# Mutating an antibody Fv against Companilactobacillus thioredoxin

Target thioredoxin: MMNVLKNLTTENFSQKNETGINLLSFSKDWCAQCYTQQPILEQAAEKYRERIHFYQINADDNVDLIKKYNVLSAPSLVVEKDGRAVYDVAGFLDQEQLESIIAYYL

Starting Fv: VH: EVQLVQSGAEVKKPGASVKVSCKASGYNFIGYDLYWVRQAPGQGLEWIGEINVYNGYTNFNEKFKSRATLTVDTSTSTAYLELSSLRSEDTAVYYCARPFQPVYWGQGTLVTVSS VL: DIQMTQSPSSLSASVGDRVTITCKASQNIGTKLAWFQQKPGKAPKGLIRSASKLLSGVPSRFSGSGSGTDFTLTISSLQPEDFATYYCQQYYGIVFTFGQGTKVEIK

Folding the sequences together gives this model.
């Protein structure tokens, strides 16, 4: 089974969902907190998969997306509503923190 | 343009501590993690640990976890490795590195531990 | 910690030879693997990230392949400046370990 977060790249960006709520998770190579973040994101993606589109972006592979979203560190999270960024946060989020962000924007 | 400039060589006795500095320039310091690597004479590279410059989170190779401390001073764009309870096998060149994009390395700092 | 085992530990080769170095991880690391070159007295230099992606400024004679546990660095036609020690490094998980190194020497 493939994880429920969809890989978002410069090449497939135009296929990103443009309605409703998206969570864009930015990671990069050599990132221990990105590794620790991953199971928390996967749990949320499974729980909310019918209500929220979860994307993951490798910053090292997608420099244009880093610039577009002004993401300078990893891990980072961007929340989109109807294709527009409405919230961003840098740093590791535990389960409670991530759930609080999701609850606010649902 | 990107530079990581490390402090000079140190000679220490067993049981002492050493603090190696790594001054970064030419990029947004808080946007990238820094990691530390050492290399004993004639031996391979050994990863010590990393620090997330943005939030101060650290991870260490289990071997060093009890003796190593990583810190940053964002006002001077400088990272520090402190290694305590030095032993002769800690004799090595210590490097700081910014892992990505591209990978930059400091010039190295020789720490010699001798009785 | 994830152990990285390189082979061979050293090799002798001539200019123009095709050189292959392997790196084996103690568990699946996906493609989270880099290759570094180091010459005596110098800091290491990055060659490849993500198992196969050539870093900026690295000659095209260097290539990497593999995923999971088995990885290969290939130098298609060895040049005089390529005599060095090569290291793999995994960056899966939270501890980023190096292989023991492979010294490439002139025959």
């Amino acid at each position: 089974m493939m994880n429920v977060l969809k890989n978002l790249t410069t090449e497939n960006f135009s296929q990103k969902n443009e309605t409703g709520i998206n969570l864009l998770s930015f990671s990069k190579d050599w990132c221990a907190q990105c590794y620790t973040q991953q199971p928390i994101l996967e749990q949320a993606a499974e729980k909310y998969r019918e209500r929220i589109h979860f994307y993951q972006i490798n910053a090292d592979d997608n420099v244009d997306l880093i610039k577009k979203y002004n993401v300078l560190s990893a891990p980072s999270l961007v929340v989109e509503k109807d294709g527009r960024a409405v919230y961003d946060v840098a740093g590791f989020l535990d389960q409670e923190q991530l759930e609080s962000i999701i609850a606010y924007y649902l | 343009e990107v530079q990581l400039v490390q402090s000079g060589a140190e000679v220490k006795k067993p049981g002492a501590s050493v603090k190696v500095s790594c001054k970064a320039s030419g990029y947004n310091f808080i946007g990238y993690d820094l990691y530390w690597v050492r290399q004993a004479p004639g031996q391979g590279l050994e990863w010590i640990g990393e620090i997330n410059v943005y939030n101060g989170y650290t991870n260490f190779n289990e071997k060093f976890k009890s003796r190593a401390t990583l810190t940053v001073d964002t006002s001077t764009s400088t990272a520090y490795l402190e290694l305590s309870s030095l032993r002769s096998e800690d004799t090595a060149v210590y490097y700081c590195a910014r892992p990505f994009q591209p990978v930059y390395w400091g010039q190295g700092t020789l720490v010699t531990v001798s009785s | 910690d994830i152990q990285m085992t390189q082979s061979p530990s050293s090799l002798s080769a001539s200019v123009g030879d095709r050189v292959t170095i392997t790196c084996k991880a103690s568990q699946n690391i996906g493609t989270k693997l880099a290759w570094f070159q180091q010459k005596p007295g110098k800091a290491p230099k990055g060659l490849i990230r993500s198992a196969s992606k050539l870093l900026s400024g690295v000659p095209s004679r260097f290539s990497g392949s593999g995923s999971g546990t088995d990885f290969t660095l290939t130098i298609s036609s060895l040049q005089p400046e390529d005599f060095a020690t090569y290291y793999c490094q995994q960056y899966y998980g939270i501890v980023f370990t190096f292989g023991q190194g492979t010294k490439v020497e002139i025959k």

The site centres on target Trp30, which is surrounded by side chains from both antibody chains. Beside it lie the target's charged Lys28, Asp29, Asp60 and Asp61, while target Ala32, Gln33 and Tyr35 meet CDR-H2 and CDR-L3. Numbering is sequential along each chain. All structures and binding outcomes here are computed predictions, not measurements.

## Mutant 1

Heavy-chain Tyr54 to Phe and Pro99 to Ile accompany light-chain Gly93 to Val. Tyr54 rests against target Ser73 and Ala90, Pro99 meets target Trp30, and Gly93 grazes target Ala32 and Tyr35. The predicted consequence is greatly weakened binding.

Phe54 keeps only Ala90, Ile99 adds a backbone hydrogen bond to target Lys28, and Val93 finds no stable contact. Light-chain Tyr92 leaves target Tyr35, suggesting a disturbed CDR-L3, although no mutation is isolated.

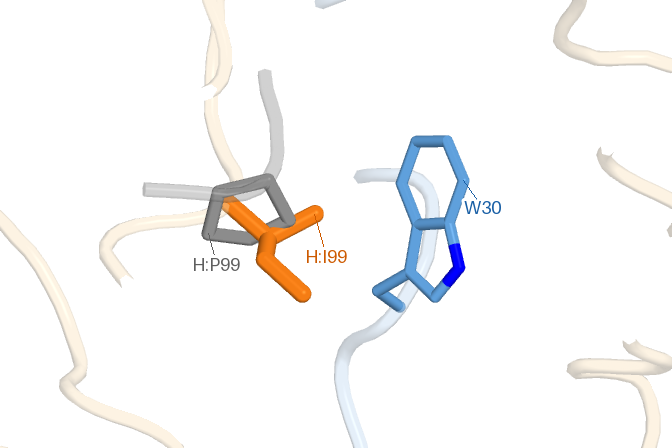
Heavy-chain Pro99 to Ile beside target Trp30, with the old side chain gray, the new one orange and the target blue. Each close-up shows one of several predicted models, with close polar atoms joined by dashes; the text goes by what most predictions agree on, which may be fewer bonds.

## Mutant 2

Heavy-chain Gln101 to Arg changes a CDR-H3 residue that brushes target Asp60. The mutation leaves predicted binding essentially unchanged.

Arg101 only skims target Ala59, Asp60 and Val63. Without a salt bridge, its charge probably adds little.

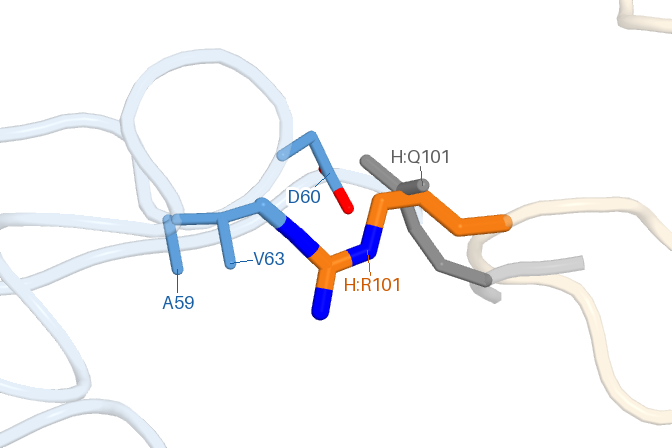
Heavy-chain Gln101 to Arg near target Ala59, Asp60 and Val63.

## Mutant 3

Heavy-chain Asn55 to Gln and Pro99 to Ala join light-chain Gly93 to Trp. Asn55 hydrogen-bonds to target Gln33, Pro99 contacts target Trp30, and Gly93 lies near target Ala32 and Tyr35. Given these mutations, predicted binding drops sharply.

The complex cannot be modelled reliably, so contacts offer no explanation.

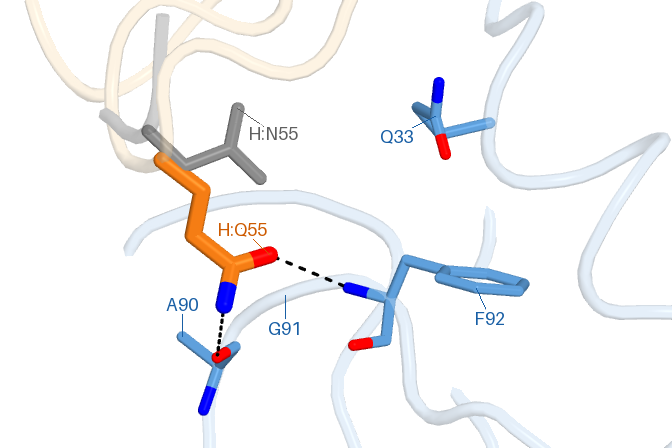
Heavy-chain Asn55 to Gln with target Gln33, Ala90, Gly91 and Phe92.

## Mutant 4

Light-chain Ile94 to Leu alters a CDR-L3 side chain lying against target Ala32 and Tyr35. The predicted classification is affinity-neutral.

Leucine keeps both contacts, so either hydrophobic shape seems to fit.

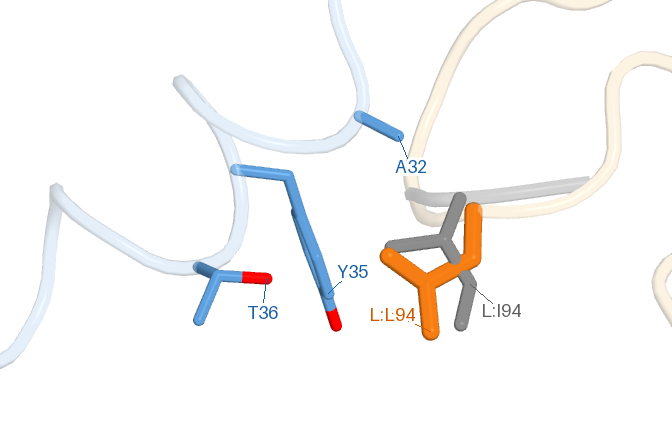
Light-chain Ile94 to Leu with target Ala32, Tyr35 and Thr36.

## Mutant 5

Heavy-chain Gly31 to Tyr adds a ring where the CDR-H1 backbone hydrogen-bonds to target Lys28. The computed consequence is preserved binding.

Tyr31 reaches target Leu72, but the Lys28 bond disappears, as do the contacts of heavy-chain Glu50 and Asn59 with target Ala32. Gains and losses may cancel.

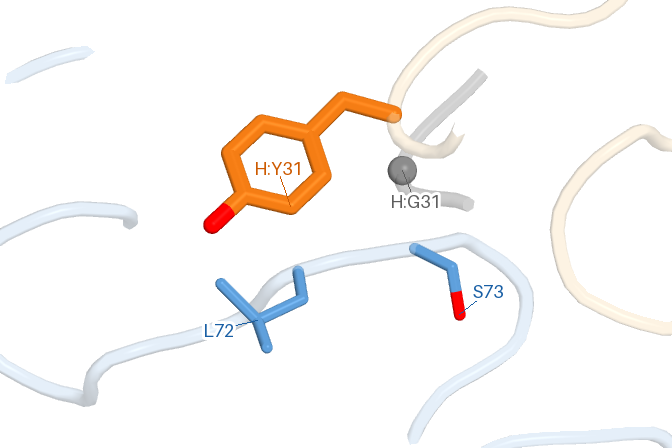
Heavy-chain Gly31 to Tyr beside target Leu72 and Ser73.

## Mutant 6

Heavy-chain Tyr35 to Phe removes the hydroxyl from a CDR-H1 ring touching target Trp30. The mutation strengthens predicted binding, and this mutant becomes the current lead.

The Trp30 contact persists, so contacts alone do not explain the gain. Possibly the hydroxyl is costly to bury beside the indole.

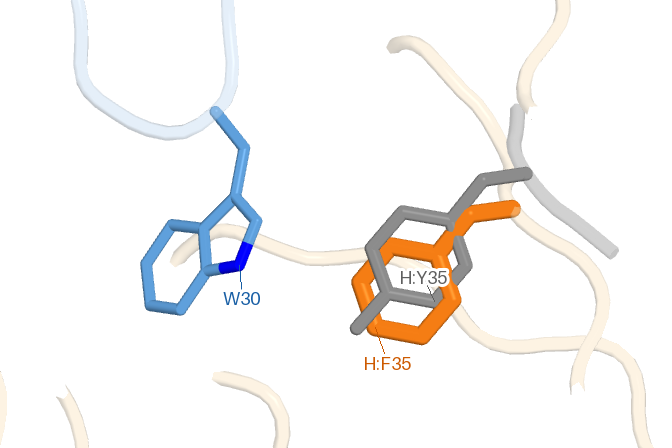
Heavy-chain Tyr35 to Phe beside target Trp30.

## Mutant 7

Heavy-chain Phe100 to Asn replaces a CDR-H3 ring that leans on target Asp60. With this mutation, modelled binding rises, and the current lead now carries heavy-chain Phe35 and Asn100.

Asn100 hydrogen-bonds to target Asp60 and the Asp29 backbone, and touches target Lys28. That lysine trades a salt bridge with heavy-chain Asp33 for a bond to the heavy-chain Gly31 backbone. An amide likely suits this polar patch better than a phenyl ring.

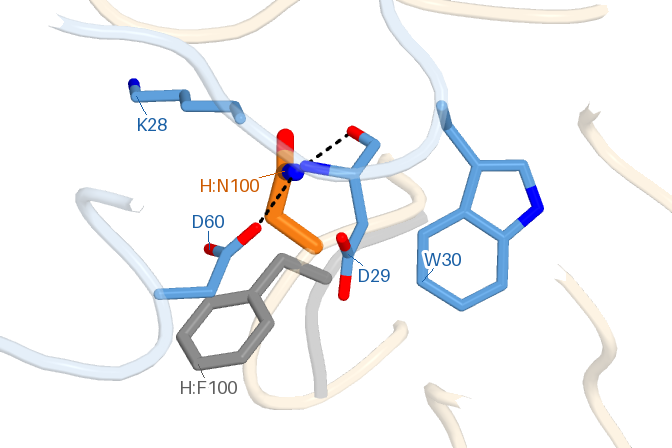
Heavy-chain Phe100 to Asn among target Lys28, Asp29, Trp30 and Asp60.

## Mutant 8

Light-chain Lys53 to Tyr replaces a CDR-L2 residue salt-bridged to target Asp61. The mutant is predicted to be affinity-reducing.

Tyr53 makes no lasting contact. Light-chain Arg49 also loses target Asp60, and light-chain Tyr91 its hydrogen bond to target Asp29. A new bridge from light-chain Lys32 to Asp29 apparently cannot compensate.

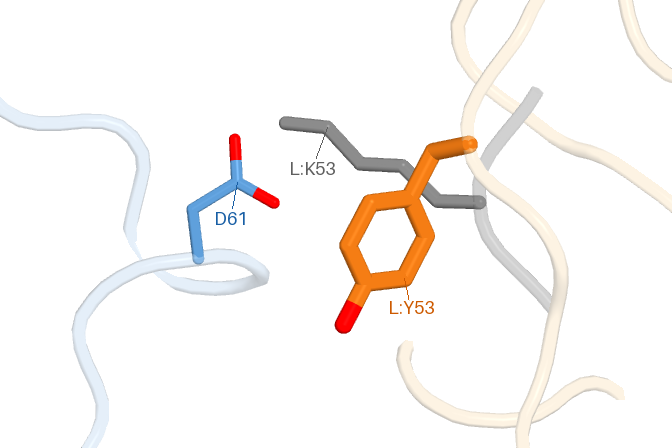
Light-chain Lys53 to Tyr near target Asp61.

## Mutant 9

Heavy-chain Tyr54 to Ser shrinks the CDR-H2 residue resting on target Ser73 and Ala90. The expected consequence is roughly preserved binding.

Ser54 has no consistent partner, which suggests that the ring's contacts contribute little. The current lead keeps tyrosine.

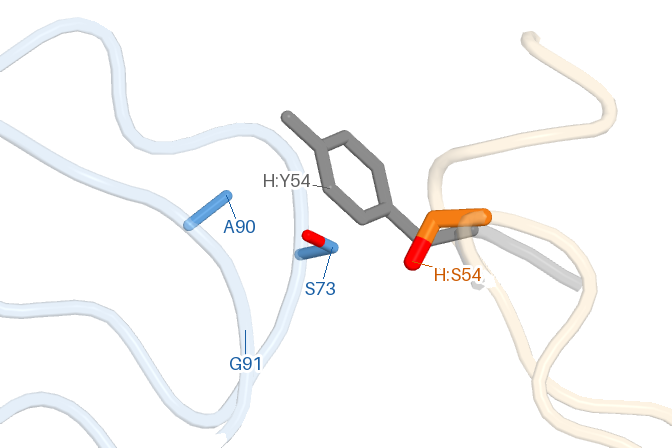
Heavy-chain Tyr54 to Ser with target Ser73, Ala90 and Gly91.

## Mutant 10

Light-chain Gly93 to Ile adds a branched side chain where CDR-L3 grazes target Ala32 and Tyr35. The mutation greatly weakens predicted binding.

Ile93 meets target Tyr35 and light-chain Lys32 bridges to target Asp29. However, heavy-chain Asn100 and light-chain Tyr91 lose their hydrogen bonds to Asp29, and light-chain Arg49 leaves target Trp30. Glycine may permit a loop shape that larger residues disturb, which would also fit mutants 1 and 3.

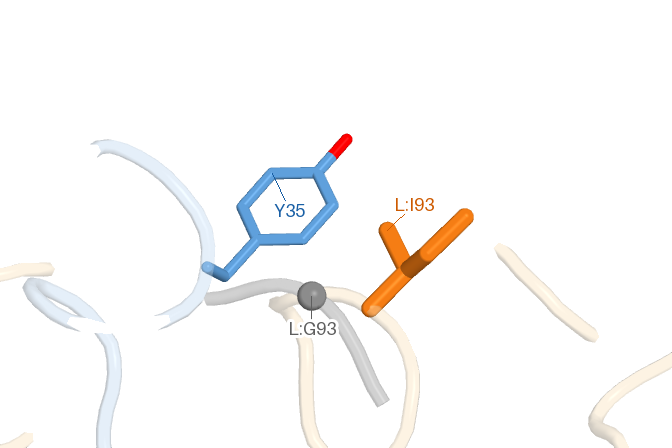
Light-chain Gly93 to Ile beside target Tyr35.

## Mutant 11

Heavy-chain Pro99 to Tyr enlarges a CDR-H3 residue flanking target Trp30. Given this mutation, computed binding stays level.

Tyr99 still touches Trp30. Heavy-chain Asp33 regains its bridge to target Lys28, perhaps offsetting the backbone hydrogen bonds lost by heavy-chain Gly31 and Asn100.

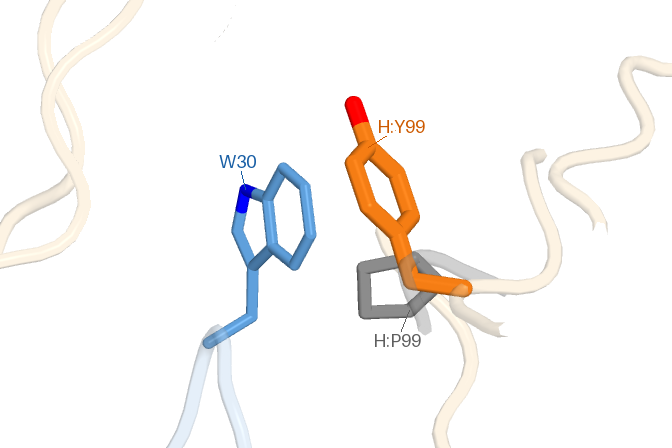
Heavy-chain Pro99 to Tyr beside target Trp30.

## Mutant 12

Heavy-chain Gly31 to Leu and Glu50 to Tyr come with light-chain Tyr91 to Met. The original residues hydrogen-bond to target Lys28, the Ala32 backbone and Asp29, respectively, and Tyr91 also lines target Trp30. The predicted classification is strongly affinity-reducing.

Leu31 keeps its backbone bond and reaches target Leu72. Tyr50 and Met91 stay against their partners but lose the hydrogen bonds. Those losses are a plausible cause, though the mutations' effects cannot be separated.

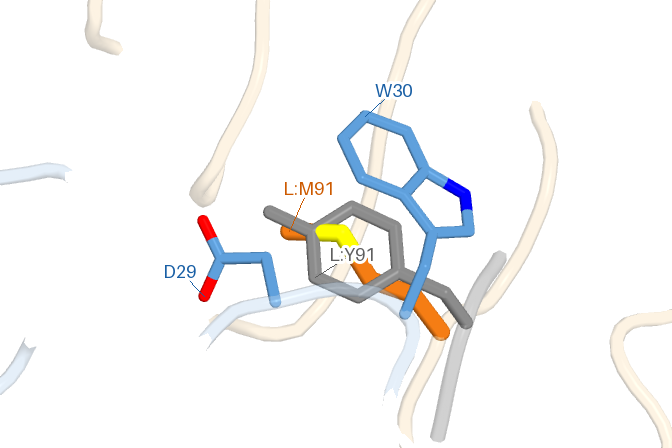
Light-chain Tyr91 to Met with target Asp29 and Trp30.

## Mutant 13

Heavy-chain Ile30 to Trp and Asn52 to Asp accompany light-chain Gln89 to Leu. Ile30 skims target Leu72 and Ser73, while Asn52 and Gln89 hydrogen-bond to target Gln33 and Trp30, respectively. The modelled consequence is much weaker binding.

The new tryptophan only brushes Leu72, and Asp52 hardly reaches target Gln33 and Ala74. Leu89 touches target Trp30 but cannot accept a bond from its indole NH. Losing both amides may be responsible, but neither is tested alone.

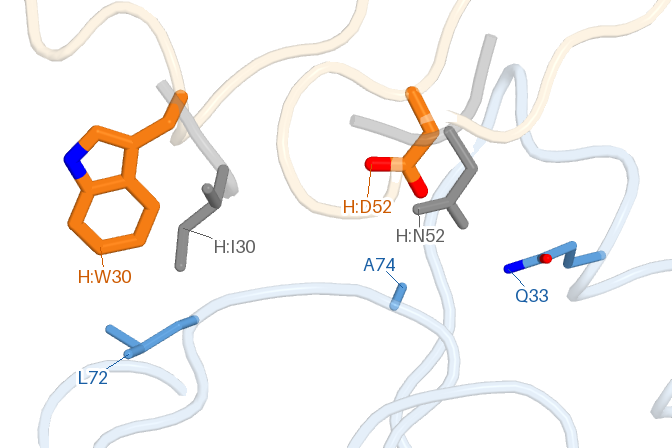
Heavy-chain Asn52 to Asp and Ile30 to Trp with target Gln33, Leu72 and Ala74.

## Mutant 14

Heavy-chain Asn52 to Asp and Asn100 to Gly join light-chain Phe96 to Leu. Asn52 bonds to target Gln33, Asn100 to target Asp29 and Asp60, and Phe96 covers target Trp30 and Ala32. Together they severely weaken predicted binding.

All three replacements make only glancing contact, and light-chain Tyr91 loses its bond to Asp29. The combined loss of hydrogen bonding and packing probably accounts for the drop.

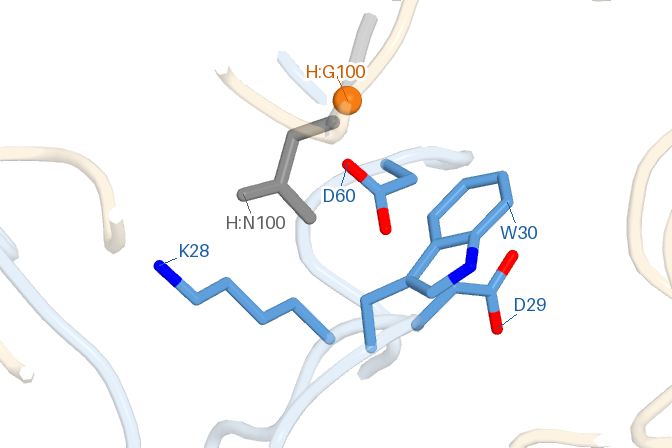
Heavy-chain Asn100 to Gly among target Lys28, Asp29, Trp30 and Asp60.

## Mutant 15

Heavy-chain Gly31 to Ala and Pro99 to Leu come with light-chain Phe96 to Trp. Gly31 bonds to target Lys28, Pro99 and Phe96 flank target Trp30, and Phe96 also meets target Ala32. With these mutations, predicted binding rises, and all three enter the current lead.

Trp96 spans target Trp30, Cys31 and Ala32, and Leu99 stays against Trp30. Ala31 merely grazes target Leu72, while Lys28 pairs with heavy-chain Asp33. Fuller packing around Trp30 may explain the gain, but no single mutation can be credited.

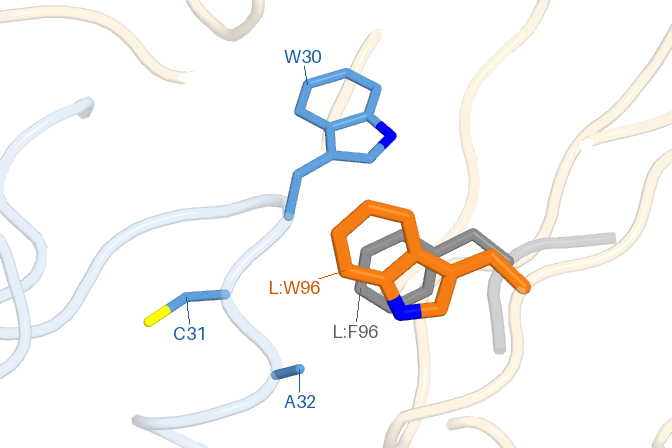
Light-chain Phe96 to Trp with target Trp30, Cys31 and Ala32.

## What the predictions favor

The best design overall is mutant 15: VH: EVQLVQSGAEVKKPGASVKVSCKASGYNFIAYDLFWVRQAPGQGLEWIGEINVYNGYTNFNEKFKSRATLTVDTSTSTAYLELSSLRSEDTAVYYCARLNQPVYWGQGTLVTVSS VL: DIQMTQSPSSLSASVGDRVTITCKASQNIGTKLAWFQQKPGKAPKGLIRSASKLLSGVPSRFSGSGSGTDFTLTISSLQPEDFATYYCQQYYGIVWTFGQGTKVEIK

It carries heavy-chain Gly31 to Ala, Tyr35 to Phe, Pro99 to Leu and Phe100 to Asn, plus light-chain Phe96 to Trp. Its predicted binding is far better than the starting Fv's, and its interface is modelled with confidence.

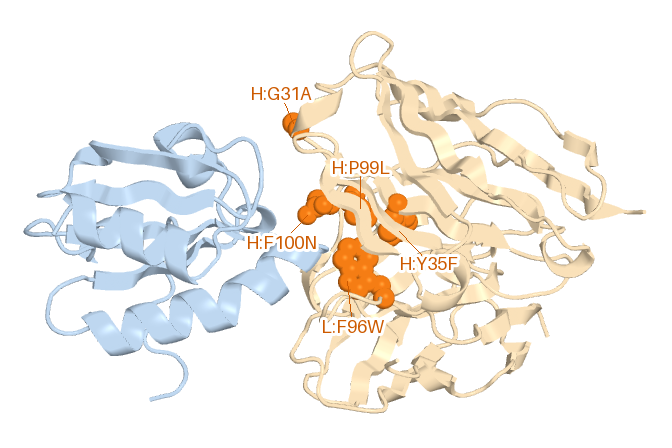
The final complex, with the target pale blue, the binder pale orange and the mutated side chains as orange spheres.

The predictions favor a hydrophobic enclosure for target Trp30, including heavy-chain Phe35 and Leu99 and light-chain Trp96, with light-chain Gln89 supplying a hydrogen bond. Target Asp29, Asp60 and Asp61 are best met by donors and positive charges: heavy-chain Asn100 and light-chain Tyr91, Arg49 and Lys53. Heavy-chain Asp33 complements target Lys28, and heavy-chain Asn55 bonds to target Gln33.

Heavy-chain positions 31, 54, 99 and 101 and light-chain position 94 tolerate the single mutations tried. The predictions argue against bulk at light-chain Gly93, removing the charge at light-chain Lys53, and combinations that trade hydrogen bonds for nonpolar contact alone.